Refining a minibinder against a methyltransferase domain

This site on a methyltransferase type 12 domain-containing protein is built largely from loops, where acidic side chains lie among arginines and aromatic rings. A binder must cover the nonpolar surfaces while giving the charged and polar groups partners to replace the water they lose.

Target sequence: MENNKQYLEIVNHYEDCLAKHGDTHLGVDWPNLQDVLIRYQVMLDVIREGKSSTISLLDFGCGTSQLYDYIQKNFFSQIIYYGLDISPKYIEVAQNKYPHLQFYCLDVLIDDSKMPESDYVVMNGVFTEKRGLTFEAMWHYFQQLILKVFSKAHRGIAFNVMSKQVDWEREDLFHLSMDLLASFLKKNISRHFVFRHEYGLYEYTVYVYKSPR

Starting binder, 93 residues: MSREEVLEALRRLYREFRELMEEKSKESLREFMEAVEEELRSFPPDVRELYYEKMRRVQNAGVYSEHENFEESLEAIAEAFEEVIEELEEEER

All structures and outcomes here are computed, so they describe predicted binding rather than measurements. Each trial mutates the running best, initially the starting binder. Target residues are labelled as such, and all others belong to the binder.

1. Y52→V shrinks a helix 3 residue that rests against target R170 and D172, while G62→K adds a charge at a loop position with no steady contact. Predicted affinity decreases sharply. The variant has no reliable pose, and either losing the ring or losing glycine's flexibility could be responsible.

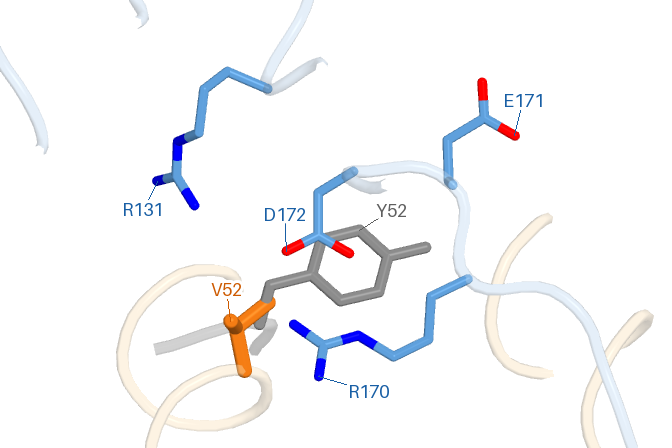
Y52→V near target R131, R170, E171 and D172, with the old side chain gray, the new one orange and target residues blue. These views use one predicted model apiece and draw its polar contacts as dashes; only those that persist from model to model count as bonds in the text.

2. A61→G removes a methyl group from a loop residue with no lasting target contact. The design ranks about the same, and the mutation is not kept. G61 finds no partner either, and neighbouring N60 loses its contact with target P31.

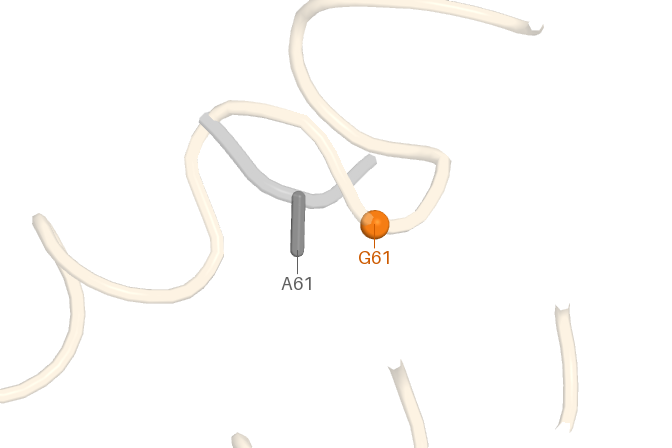
A61→G, with no target residue close enough to draw.

3. R30→K, E37→A, Q59→Y and V63→F come together. On helix 2, R30 touches target D167, while E37 lies against target E169 and R170 and hydrogen-bonds to the backbone of target E171. In the loop, Q59 meets target R170 and L173, and V63 grazes target Y202. The combination ranks far worse and cannot be placed with confidence. Alanine cannot make E37's hydrogen bond, which is one possible cause among several.

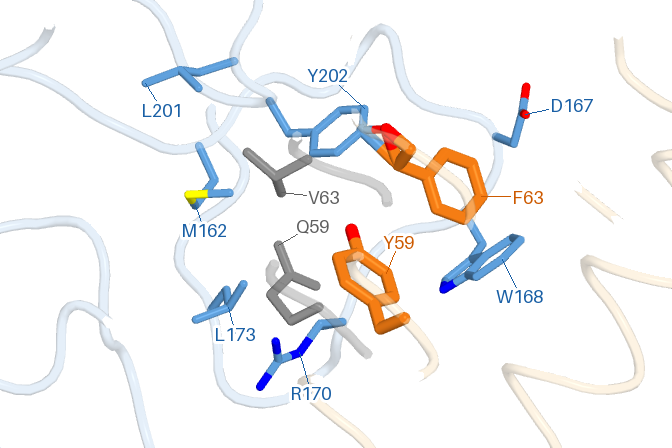
Q59→Y and V63→F near target D167, W168, R170, L173 and Y202.

4. Y52→W enlarges the ring lying against target R170 and D172. This is expected to hurt badly. No dependable pose emerges, suggesting that aromatic character is not enough and that tyrosine's shape or hydroxyl matters.

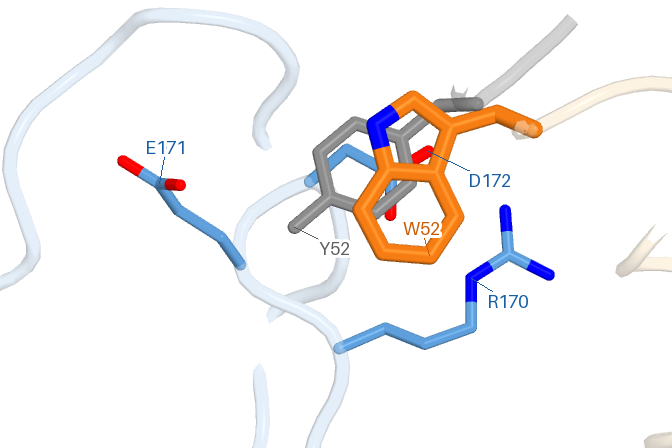
Y52→W beside target R170, E171 and D172.

5. R30→D reverses the charge beside target D167, and R56→K replaces a loop arginine that forms a salt bridge with target D29. Predicted affinity falls steeply, leaving the pose uncertain. Repulsion between D30 and target D167 is plausible, but its effect cannot be separated from the lysine's.

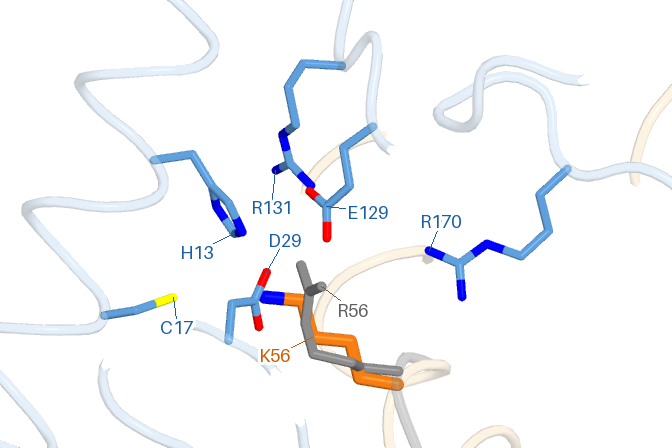
R56→K laid onto the earlier design's pose, near target H13, D29, E129 and R131.

6. R41→V, Y52→E, E53→L and Q59→L span two helices and the loop. R41 forms a salt bridge with target E171, Y52 contacts target R170 and D172, E53 brushes target K20, and Q59 touches target R170 and L173. The variant ranks much worse, so the starting binder remains the running best. Without a trustworthy pose, the missing salt bridge and an acid placed near target D172 are only suspects.

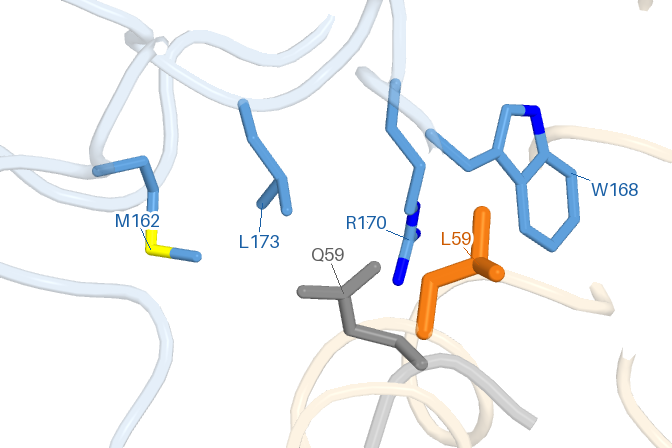
Q59→L among target M162, W168, R170 and L173.

7. N60→G and A61→G make a run of three glycines with G62. Beforehand, N60 touches target P31 and A61 has no steady partner. Predicted affinity increases, and this becomes the running best. The pose shifts: G61 makes a backbone-to-backbone hydrogen bond with target D167, G60 lightly touches a patch including target W168, L173 and Y202, and Q59 leaves target R170. Since A61→G alone is neutral, N60→G appears necessary, by itself or with its partner. Glycine probably lets the loop bend close enough to pair backbones.

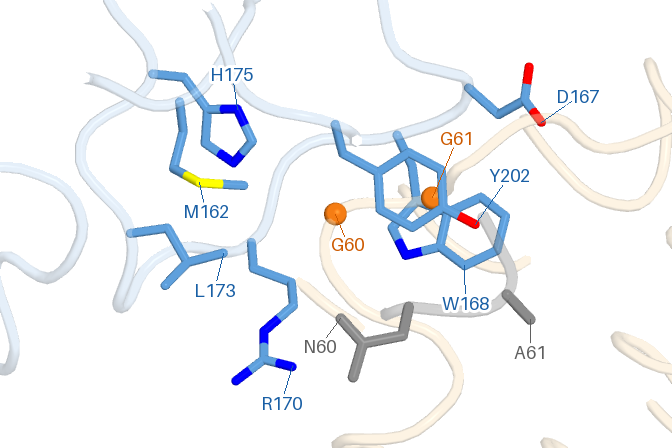
N60→G and A61→G near target D167, W168, L173 and Y202, with the old binder laid onto the new pose.

8. E53→W on helix 3 accompanies V63→F, E66→D and E68→M in the loop. V63 grazes target Y202, and the three glutamates have no steady contacts. The set ranks better, and all four mutations carry forward. W53 rests on target H21, while F63 covers target D167 and W168 and hydrogen-bonds to the former through its backbone. D66 skims target Y199 and G200, and M68 has no steady partner. Elsewhere, K26 gains a salt bridge with target D167 and the Y64 backbone bonds to target Y202, although R56 loses its bridge to target D29. Added aromatic packing and reduced negative charge may both contribute, but no mutation is isolated.

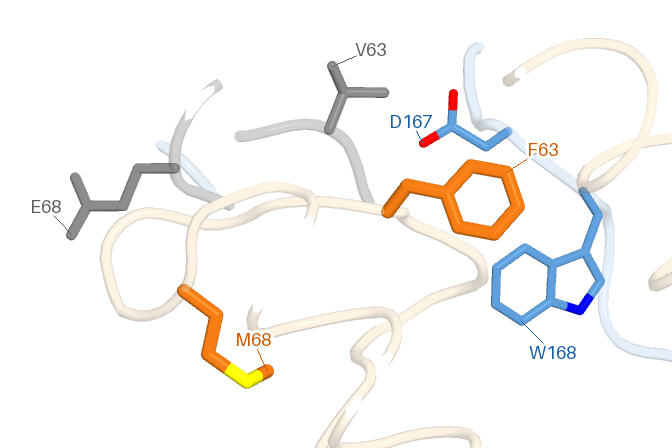
V63→F and E68→M with target D167 and W168, the old binder laid onto the new pose.

9. R30→S, E37→Q, D66→H and H67→R alter helix 2 and the loop. R30 touches target D167, E37 engages target W168, R170 and E171, D66 skims target Y199 and G200, and H67 hydrogen-bonds to target N32 and D35. Predicted affinity decreases, and the set is dropped. Yet S30 and Q37 both bond to the target backbone, H66 contacts a patch including target D35, I38 and G200, and R67 forms a salt bridge with target D35. These contacts do not readily explain the decline.

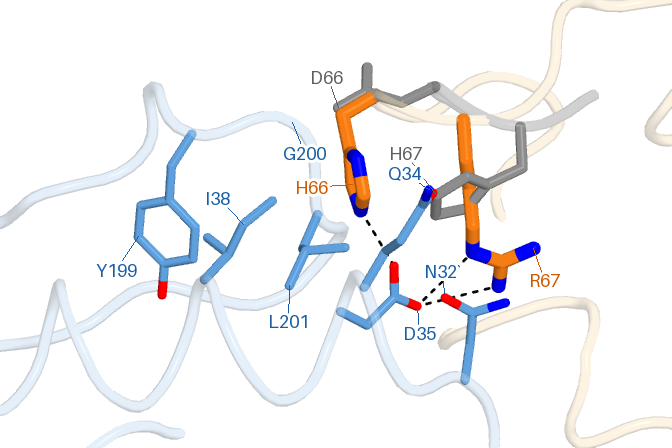
D66→H and H67→R near target N32, D35, I38 and G200.

10. Y52→Q and F63→K remove two rings, the first lying on target R170 and D172 and the second on target D167 and W168. Together they are expected to hurt greatly. In a shifted pose, Q52 hydrogen-bonds to target R131, and K63 forms salt bridges with target D29 and E129. Both K26 and G61 lose their bonds to target D167, so the new polar contacts seem a poor exchange for the earlier arrangement.

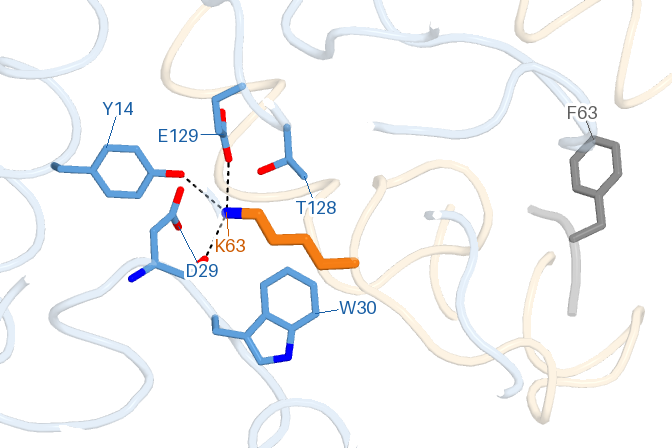
F63→K near target D29, W30 and E129, with the old binder laid onto the new pose.

11. E34→K reverses a helix 2 charge that only brushes target D167 and W168. Predicted affinity is essentially unchanged, and the running best stays. K34 remains peripheral, while R30 replaces K26 in the salt bridge with target D167, perhaps an even trade.

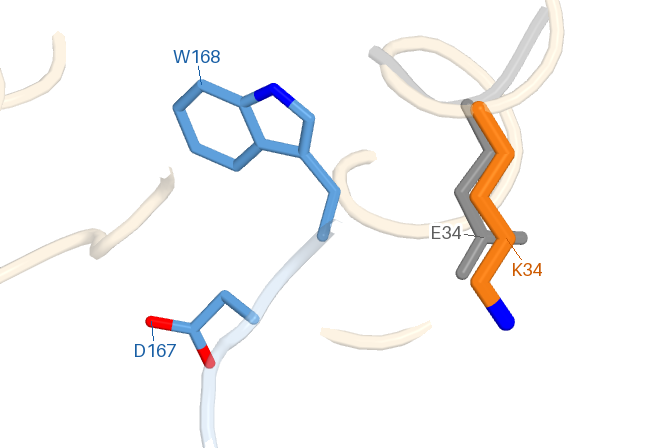
E34→K beside target D167 and W168.

12. Y52→R, Q59→Y, G62→V and D66→G are tried together. Y52 contacts target R170 and D172, and Q59 now touches target L201. G62 grazes target D167, W168 and Y202, as D66 does target Y199 and G200. The result ranks far worse, with no credible pose. Losing the tyrosine or stiffening the glycine run could each contribute.

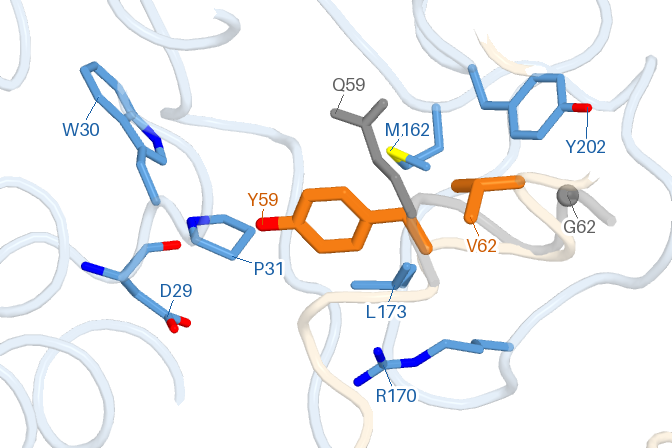
Q59→Y and G62→V near target P31, M162, R170, L173 and Y202.

13. D66→R puts a long, positive side chain where aspartate only skims target Y199 and G200. The mutation is expected to help and joins the running best. R66 lies against target I38 and hydrogen-bonds to the backbone of target Y199. Its reach and hydrogen-bond donors likely explain the gain, and its charge may suit nearby target D35.

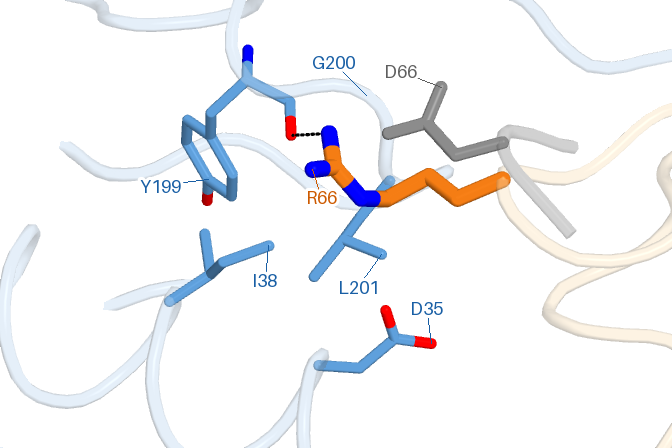
D66→R among target D35, I38, Y199, G200 and L201.

14. E37→D shortens by one methylene the side chain that lies across target W168 and R170 and bonds to the backbone of target E171. Predicted affinity drops sharply. D37 keeps the hydrogen bond but loses the packing, which suggests that glutamate's length matters even when charge is preserved.

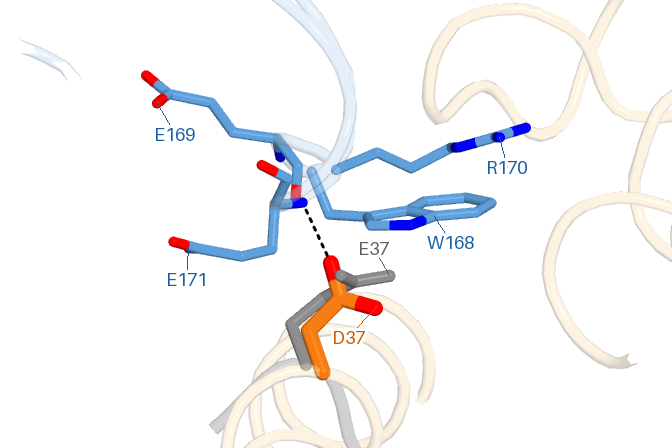
E37→D beside target W168, E169, R170 and E171.

15. R30→S, E37→S and F63→D are combined with I77→L on helix 4. R30 touches target D167, E37 engages target W168, R170 and E171, F63 covers target D167 and W168, and I77 just reaches target W168. The design ranks much worse. The pose shifts, S37 and D63 make only faint contact, and G61 loses its backbone pairing. S30 bonds to the backbone of target D167 and L77 meets target W168, but these contacts apparently cannot compensate.

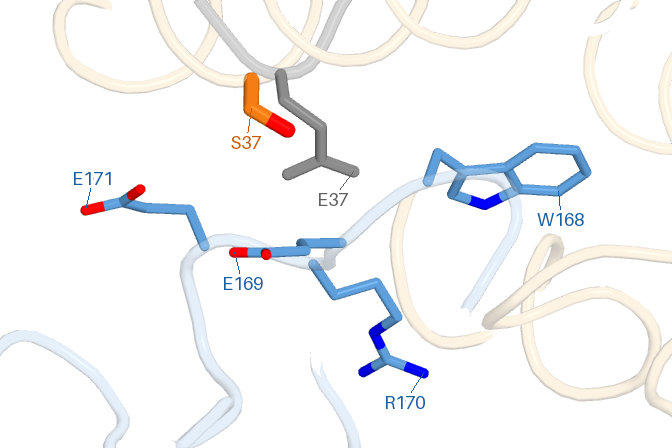
E37→S beside target W168, E169, R170 and E171.

The best design overall comes from trial 13 and carries E53→W, N60→G, A61→G, V63→F, E66→R and E68→M. It ranks far better than the start, and its predicted interface is confident.

Final sequence: MSREEVLEALRRLYREFRELMEEKSKESLREFMEAVEEELRSFPPDVRELYYWKMRRVQGGGFYSRHMNFEESLEAIAEAFEEVIEELEEEER

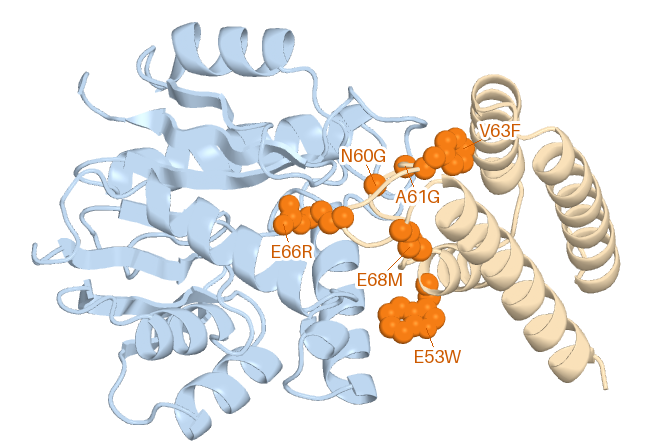
The final complex, with the target pale blue, the binder pale orange and side chains that differ from the start as orange spheres.

The predictions favor a binder that surrounds the target loop from D167 to D172. Single mutations give the clearest preferences: glutamate at 37 for packing plus a hydrogen bond, tyrosine over tryptophan at 52 against target R170 and D172, and arginine over aspartate at 66 to reach target I38 and Y199. Glycines at 60 and 61 are favored as a pair, probably because they permit backbone pairing. Aromatic rings at 53 and 63 are supported only as part of a group. In the modelled complex, K26 and R41 form salt bridges with target D167 and E171, while nonpolar M33 and V58 cover target W168.

The predictions argue against shortening E37 or replacing Y52, and both sets that put a charge in place of F63 rank far worse. They also caution against trading established packing and backbone pairing for new salt bridges or hydrogen bonds.